Q: The target is 5-carboxymethyl-2-hydroxymuconate isomerase from Gammaproteobacteria incertae sedis, with this sequence: MPHLIVEYASDALTAEQIESLLNVVHTAAAATALFDQSHIRVRAIPVEHYLVGGERKPFLHVRCHIHAGRTPEQKGLLSETVLVAVRDEGLPVAVVTVEVVDMDRSSYAKHSH

The starting binder is a nanobody, numbered sequentially along its chain: DVQLVESGGGVVQPGGSLRLSCVASGYTSGILLIGWYRQAPGKEREKVAHIVLPDMPNYADSAKGRFTISRDESKNTVYLQMNSLRPEDTAAYYCRAYVRGEEESYWGQGTLVTVSS

Modelled complex:
């Protein structure tokens, strides 16, 4: 944990841009020092059908799922850092958003090798 | 007022090296991200490298293996070490920073790099 999920307008970005973006999001999350870097999980989901403000405007949204217990200041640092790192890529999207979602620690399970 | 001042540009032969500097001042909140961008004549501005503070670098493909971004916190300075320069690296190089809690980013004035034989 955490899980950082990028949802994006599939017709706006190339595979190369998405692959680069995964690294950018990972690096941004790592820079916050909130996580063990080896636990950061990033992935992207292309979205074919979307509206923004009632129009087909290209979008990109990052959902940051983290264990509950971080302060509002820590969560704000995470969302703002990811936002500026993604904005810095200059992607051809009309809107970029980032949210942080608390997960219940007691219901999260993992296994790693 | 936030100010970014670049220096270190110049003329160099192919295969040569240059070190660019960007001195940041005037910010009241912390910098979240600072990086280097370039614009060749007739082209759009493109990312070269950035640091997510305190020290997490990220590079464009064109810069990997040849350029190194680094930061000296004590001097509020970010460097771009450019090695193995090629004619296609000829551009104006700009520093850009994002400040915590501010919607707009800040740009420097640029420093010119010319790589010619």
């Amino acid at each position: 944990m955490p899980h950082l999920i990028v949802e994006y307008a599939s017709d706006a970005l190339t595979a190369e841009q998405i692959e680069s973006l995964l690294n950018v999001v990972h690096t941004a999350a790592a820079a916050t020092a909130l996580f063990d870097q080896s636990h950061i999980r990033v992935r992207a989901i292309p979205v074919e059908h979307y509206l923004v403000g009632g129009e087909r405007k290209p979008f990109l949204h990052v959902r940051c799922h983290i264990h509950a217990g971080r302060t509002p200041e820590q969560k704000g640092l995470l969302s703002e850092t990811v936002l500026v790192a993604v904005r810095d890529e200059g992607l051809p999207v009309a809107v970029v958003t980032v949210e942080v979602v608390d997960m219940d620690r007691s219901s999260y399970a993992k296994h790693s090798h | 007022d936030v100010q970014l001042v670049e220096s270190g540009g110049g003329v160099v032969q192919p295969g040569g090296s240059l070190r660019l500097s960007c001195v940041a001042s005037g910010y009241t909140s912390g910098i979240l991200l600072i990086g280097w961008y370039r614009q060749a004549p007739g082209k759009e501005r493109e990312k070269v490298a950035h640091i997510v503070l305190p020290d997490m670098p990220n590079y464009a493909d064109s810069a990997k293996g040849r350029f190194t971004i680094s930061r000296d916190e004590s001097k509020n300075t970010v460097y771009l070490q450019m090695n193995s320069l090629r004619p296609e690296d000829t551009a104006a190089y700009y520093c850009r920073a994002y400040v915590r809690g501010e919607e707009e980013s800040y740009w420097g004035q640029g420093t010119l790099v010319t790589v010619s034989s």

Where do they meet?

A: On a helical face of the target, where Thr27, Ala28, Ala31 and Val84 offer a largely nonpolar surface and Glu80, Arg87, Asp88 and Glu89 supply charges. All three binder CDR loops take part, along with framework residues Tyr37 and Lys47. Every structure and outcome here is computed rather than measured.

Q: What does Y98D, in CDR3, do to binding?

A: Predicted binding suffers greatly. The binder's Tyr98 lies against target Val84, Arg87 and Asp88, hydrogen bonding to Asp88. With aspartate, no reliable complex emerges, probably because the ring is gone and a negative charge faces Asp88.

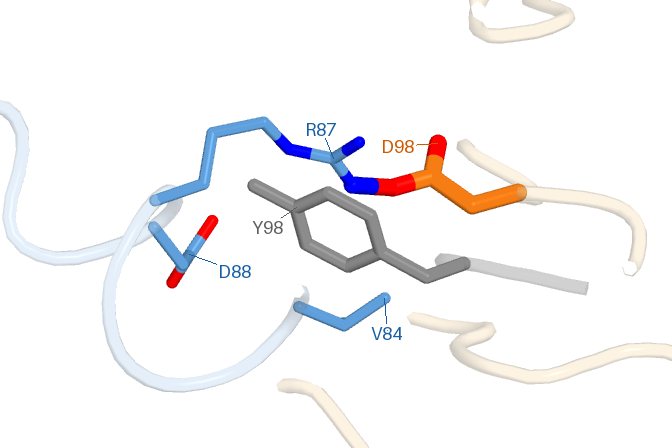
Y98D beside target Val84, Arg87 and Asp88, with the old side chain gray, the new one orange and target residues blue. In every panel, a dashed line is a polar contact in that particular model; a bond that most other predictions lack is treated as absent in the text.

Q: Which is predicted to bind more strongly, Y98W or the starting design?

A: The variant appears far stronger in the prediction and becomes the working design. Tryptophan keeps tyrosine's partners and the hydrogen bond, and its larger ring plausibly covers them better. The binder's Glu104 also gains a salt bridge to target Arg87, while binder Arg96 no longer sits near that like charge.

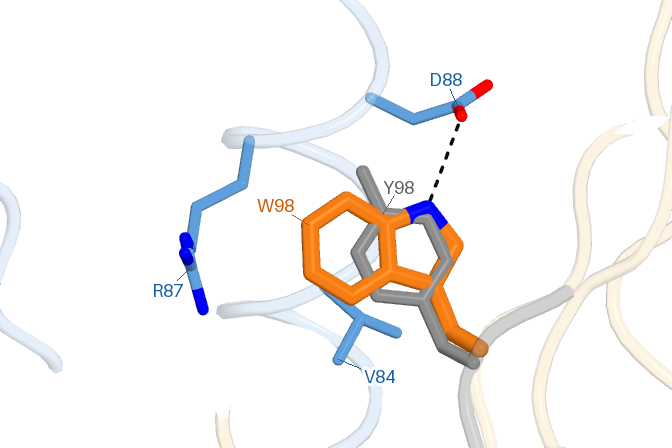
Y98W with target Val84, Arg87 and Asp88.

Q: Does L32F+L53F+P54H+P57F enhance predicted affinity, reduce it or leave it alone?

A: It is predicted to reduce it sharply. Leu32 in CDR1 rests on target Glu80 and Val84, while the CDR2 residues only graze target Ala31 or Thr27. The variant has no dependable docking. The added rings may crowd the interface, but no single edit can be blamed.

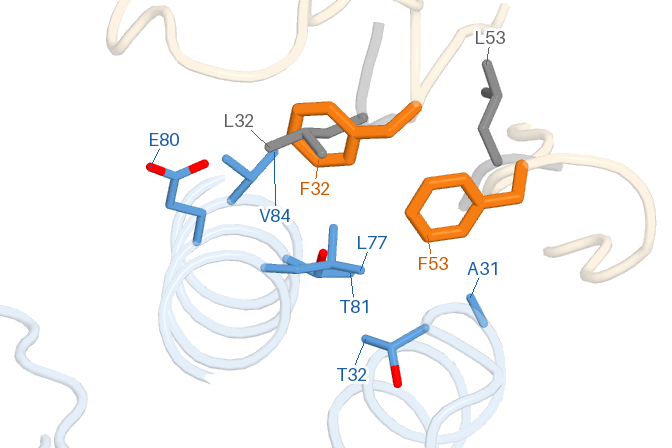
L32F and L53F with target Ala31, Thr32, Leu77, Glu80, Thr81 and Val84.

Q: What is the effect of G30R+V52I+W98Y+E104D?

A: Modelled binding suffers badly. Binder Arg30 finds no lasting partner, and Ile52 adds contact with target Thr27. Binder Asp104 loses the bridge to target Arg87, and binder Arg96 nears Arg87 again while losing its bridge to target Asp88. Undoing the tryptophan likely contributes.

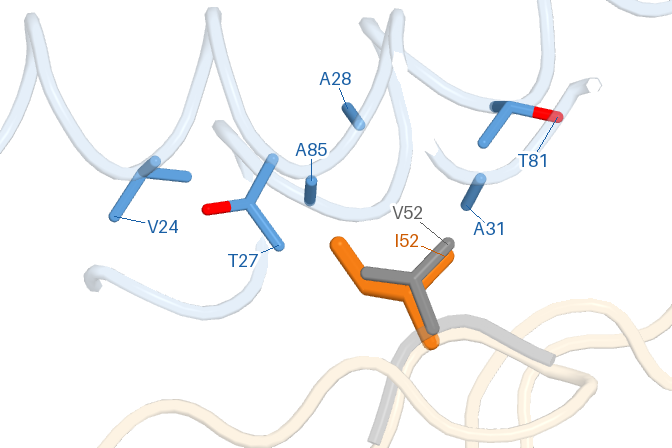
V52I with target Val24, Thr27, Ala28, Ala31, Thr81 and Ala85.

Q: How does V52D rank against the working design?

A: The working design is expected to bind far more strongly. Val52 in CDR2 sits on target Ala28 and Ala31, and aspartate leaves the binder without a settled position. Alanines presumably cannot compensate a charge for the water it sheds.

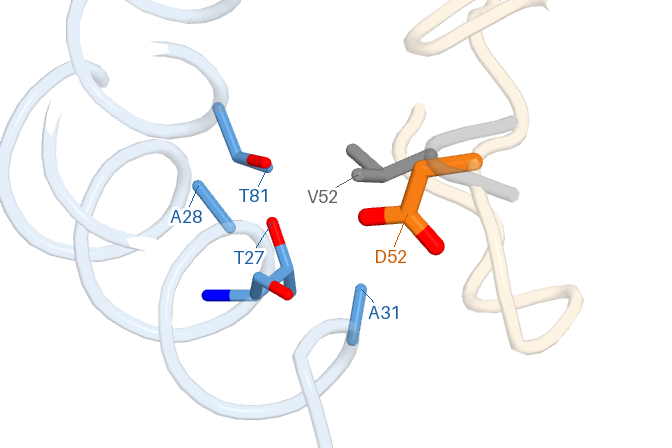
V52D, overlaid on the earlier design's pose, with target Thr27, Ala28, Ala31 and Thr81.

Q: How would you classify E103P?

A: Affinity-neutral in the prediction, so it is not kept. This CDR3 position hydrogen bonds to target Arg87 through its backbone, and proline preserves that bond, suggesting the glutamate side chain is dispensable.

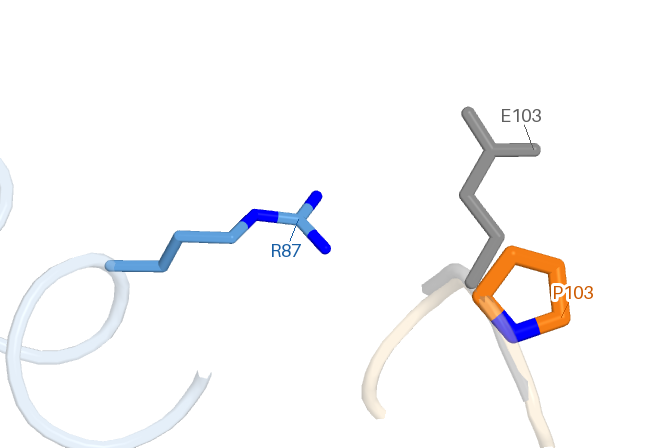
E103P with target Arg87.

Q: What happens with L33M+V52A+V99A+E102D?

A: Computed binding deteriorates severely. Binder Leu33 covers target Val84, Ala85 and Asp88, Val52 meets target Ala28 and Ala31, and the CDR3 pair brushes target Glu80. The variant cannot be placed with confidence. Disturbing both nonpolar contacts may explain this, though the edits are not separated.

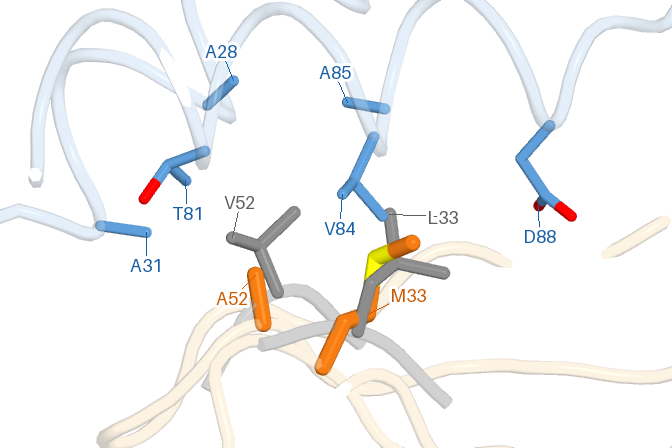
L33M and V52A with target Ala28, Ala31, Thr81, Val84, Ala85 and Asp88.

Q: Is I34V or the working design expected to be stronger?

A: The variant appears stronger, as modelled, and is carried forward. Neither side chain at this CDR1 position touches the target consistently, so the contacts do not explain the gain.

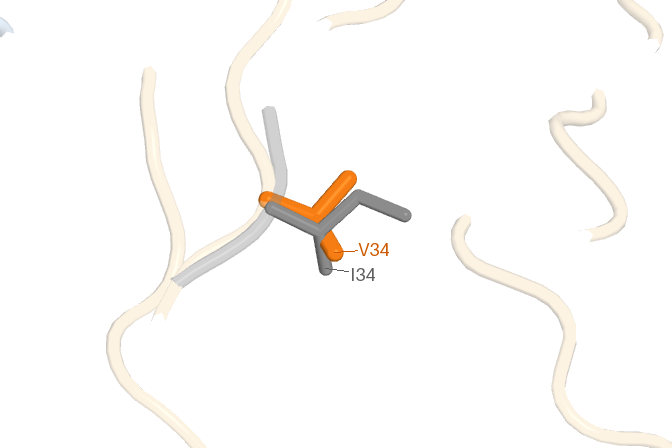
I34V, with no target residue close enough to draw.

Q: Which category does G30D fall into?

A: Predicted affinity-neutral, and it is set aside. Neither glycine nor aspartate at this CDR1 position engages the target. Salt bridges appear from binder Lys47 to target Asp88 and from binder Arg100 to target Glu73, without evident benefit.

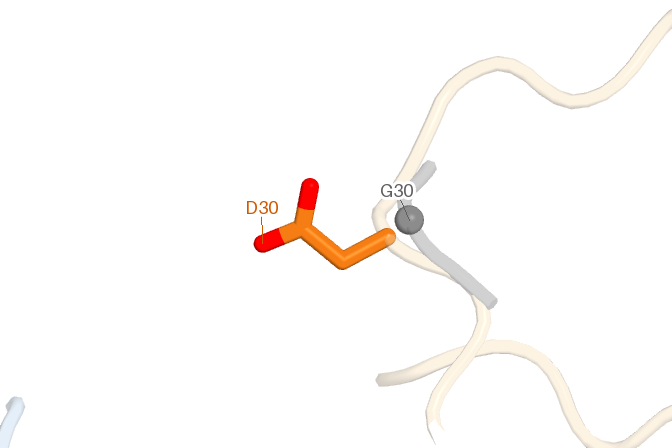
G30D, with no target residue near enough to show.

Q: How does V34I+L53G+M56R+P57T affect binding?

A: Binding is predicted to suffer heavily, with no trustworthy arrangement of the complex. Met56 in CDR2 lies across target Thr27, Ala30 and Ala31, where arginine's charge seems ill suited. The trial also reverses the helpful Val34 and changes lightly touching CDR2 residues, so the cause is uncertain.

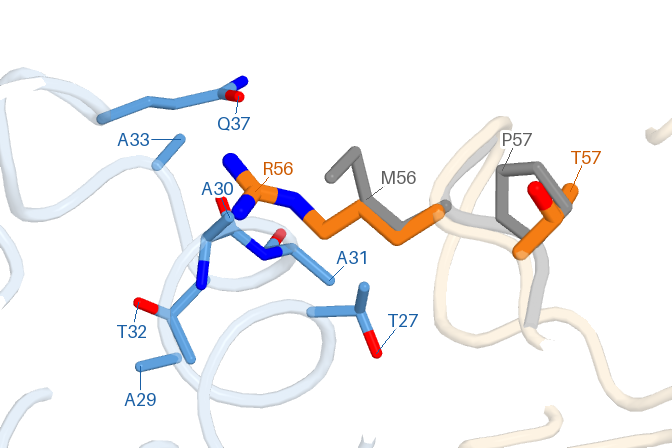
M56R and P57T, overlaid on the earlier design's pose, with target Thr27, Ala29, Ala30, Ala31, Thr32, Ala33 and Gln37.

Q: Where does L32I+G35R+P54V+E103M stand against the working design?

A: The working design looks far stronger in the prediction. Binder Arg35 bridges to target Asp88, Ile32 adds target Thr81, and Leu53 gains nonpolar contacts. But binder Leu33 leaves target Ala85 and Asp88, Tyr37 loses its bond to Asp88's backbone, and Met103 lacks the backbone bond to target Arg87. Binder Val54 makes no lasting contact. Arginine may displace its neighbours where glycine left room.

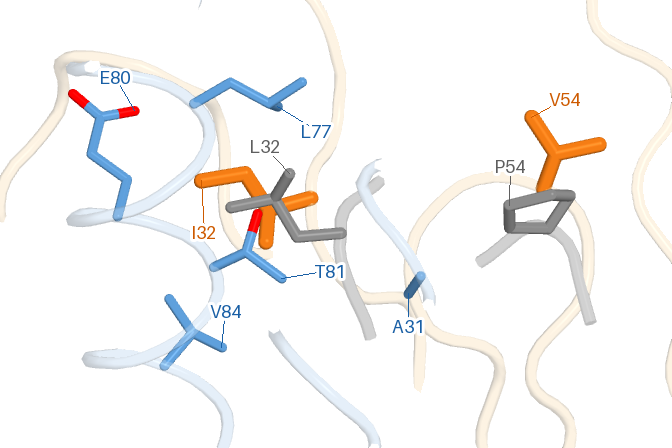
L32I and P54V with target Ala31, Leu77, Glu80, Thr81 and Val84.

Q: Is H50V+V52T+W98P+R100N enhancing, reducing or neutral?

A: Strongly affinity-reducing, as modelled, and no convincing complex forms. The binder gives up the His50 and Trp98 side chains that hydrogen bond to target Asp88, and Arg100's bridge to target Glu80. Binder position 52 also turns more polar. Any of these could matter.

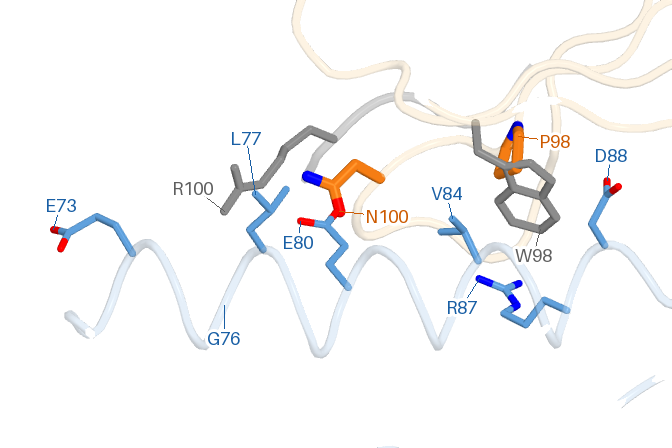
W98P and R100N, overlaid on the earlier design's pose, with target Glu73, Gly76, Leu77, Glu80, Val84, Arg87 and Asp88.

Q: What does V52I do by itself?

A: Predicted binding suffers. Isoleucine keeps target Ala28 and Ala31 and reaches Thr27, but binder Met56 loses Thr27. In this setting, the extra bulk may merely compete with a neighbour.

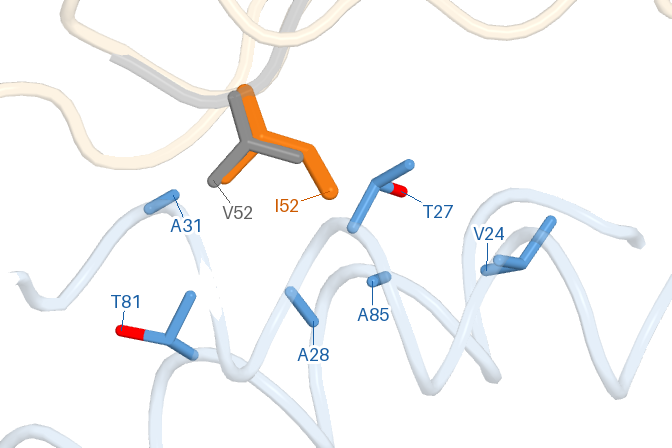
V52I with target Val24, Thr27, Ala28, Ala31, Thr81 and Ala85.

Q: Which is computed to be stronger, R96F or the working design?

A: The working design, by a wide predicted margin. Arg96 in CDR3 forms a salt bridge with target Asp88, and phenylalanine yields no stable placement. That acid probably needs a positive partner here.

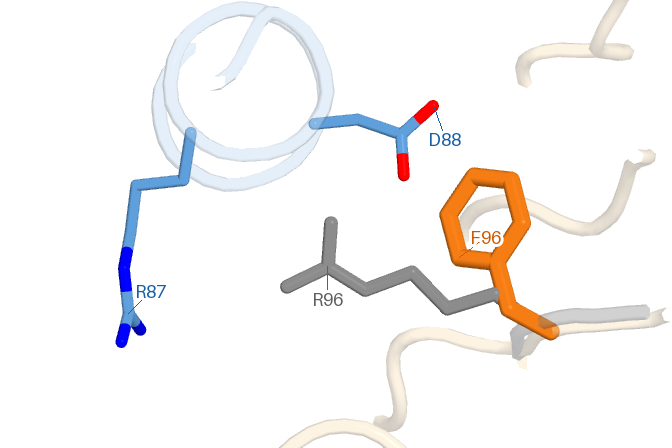
R96F, overlaid on the earlier design's pose, with target Arg87 and Asp88.

Q: How would you categorise V52I+P54R+P57M+E103P?

A: Affinity-enhancing in the prediction, and it becomes the working design. Binder Ile52 reaches target Thr27 and Pro103 keeps the bond to target Arg87, while Arg54 and Met57 hold no lasting contact. Binder Leu53 settles onto target Ala31 and Thr32, and Lys47 bridges to target Asp88, although His50 loses its hydrogen bond to Asp88 and Tyr37 its bond to that residue's backbone.

Alone, V52I is unfavourable and E103P neutral. Replacing the CDR2 prolines may let the loop accommodate isoleucine, but only the combination can be credited.

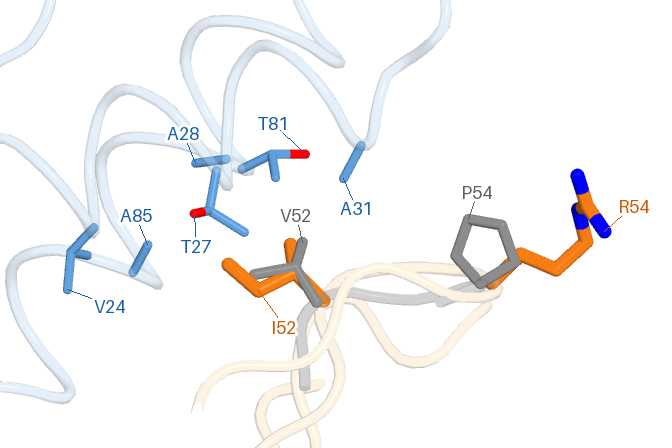
V52I and P54R with target Val24, Thr27, Ala28, Ala31, Thr81 and Ala85.

Q: What is the effect of L32W+L53Q+W98V+V99H?

A: Computed binding falls steeply, and the docking becomes uncertain. The binder loses Trp98's ring and hydrogen bond, Leu32 grows bulky beside target Glu80 and Val84, and Leu53 turns polar beside target Ala31 and Leu77. Binder Val99 only skims Glu80. Losing the tryptophan is a plausible cause, though it is not isolated.

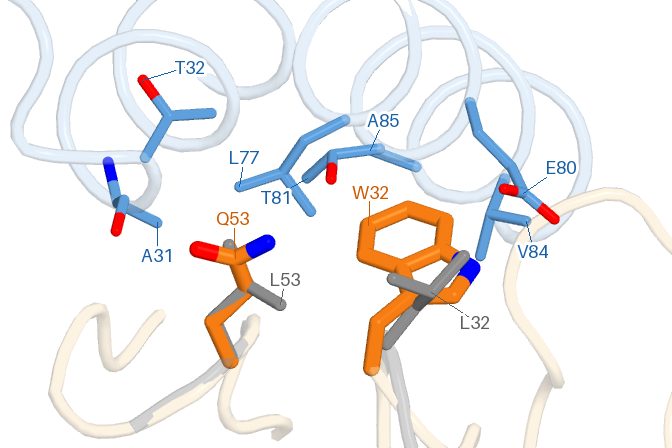
L32W and L53Q, overlaid on the earlier design's pose, with target Ala31, Thr32, Leu77, Glu80, Thr81, Val84 and Ala85.

Q: How does G101P compare with the working design?

A: They look equivalent in the prediction, so glycine stays. Proline, which has no backbone NH, loses this CDR3 position's hydrogen bond to target Glu80 and makes only glancing contact. That bond seems expendable.

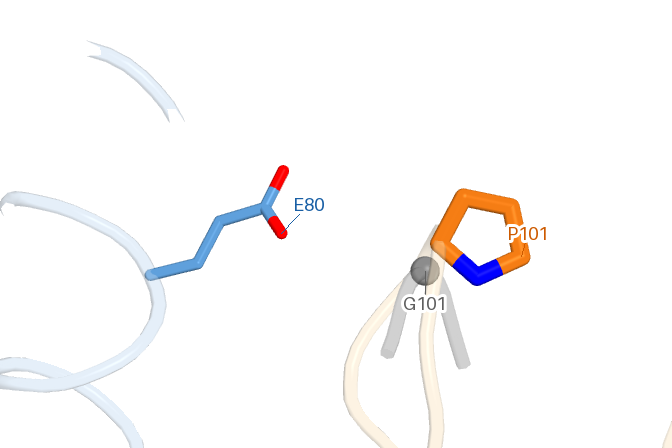
G101P with target Glu80.

Q: And which category fits L53G?

A: Predicted affinity-neutral, so leucine stays. Binder Leu53 touches target Ala31, Thr32, Leu77 and Thr81, whereas glycine just grazes Ala31. Binder Tyr37 regains its bond to target Asp88's backbone, and His50 meets target Val24. These shifts may compensate, or the leucine may contribute less than its contacts suggest.

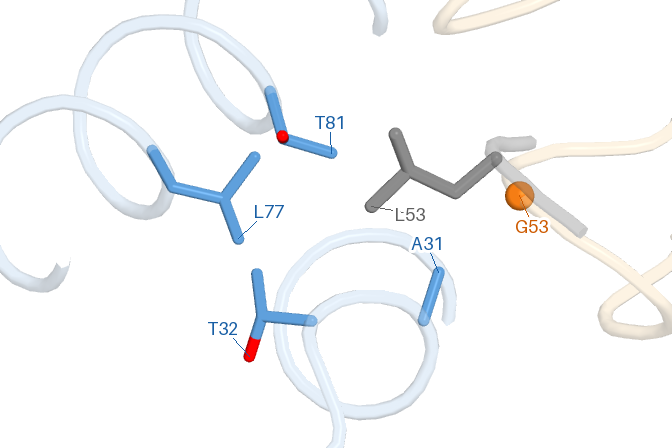
L53G with target Ala31, Thr32, Leu77 and Thr81.

Q: Which design is best overall?

A: The one carrying I34V+V52I+P54R+P57M+Y98W+E103P, predicted to bind far better than the start, with a confidently modelled interface. Its sequence is: DVQLVESGGGVVQPGGSLRLSCVASGYTSGILLVGWYRQAPGKEREKVAHIILRDMMNYADSAKGRFTISRDESKNTVYLQMNSLRPEDTAAYYCRAWVRGEPESYWGQGTLVTVSS

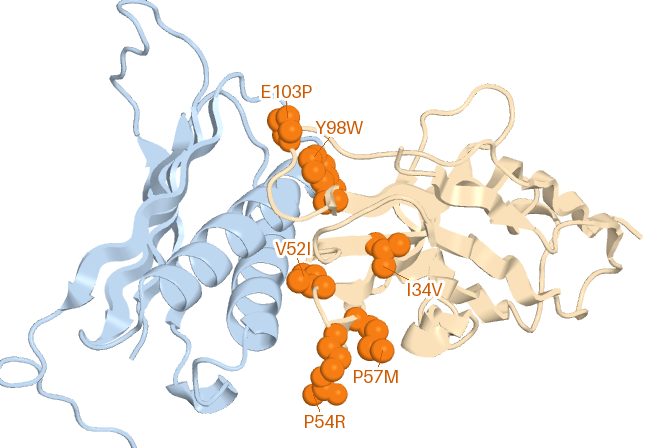
The whole final complex, with the target pale blue, the binder pale orange and side chains that differ from the start as orange spheres.

Q: What does this target want from a binder?

A: The predictions favor a large aromatic hydrogen-bond donor at binder position 98, with tryptophan ahead of tyrosine, covering target Val84, Arg87 and Asp88. They also favor a positive charge at binder position 96 to pair with Asp88. Binder Tyr37, Lys47, Arg100 and Glu104 supply further polar contacts with the target's charged residues, though none is tested alone.

Nonpolar side chains carry the rest: binder Leu32 and Leu33 around target Val84, and Met56 and position 52 over target Thr27 and Ala31. Isoleucine at 52 is favored only with its accompanying edits. Valine is preferred at binder position 34, while positions 30, 53, 101 and 103 tolerate the single edits tried.

The predictions argue against aspartate at binder positions 52 or 98 and phenylalanine at 96. They also caution against adding several bulky residues at once, or assuming that an extra salt bridge means tighter predicted binding.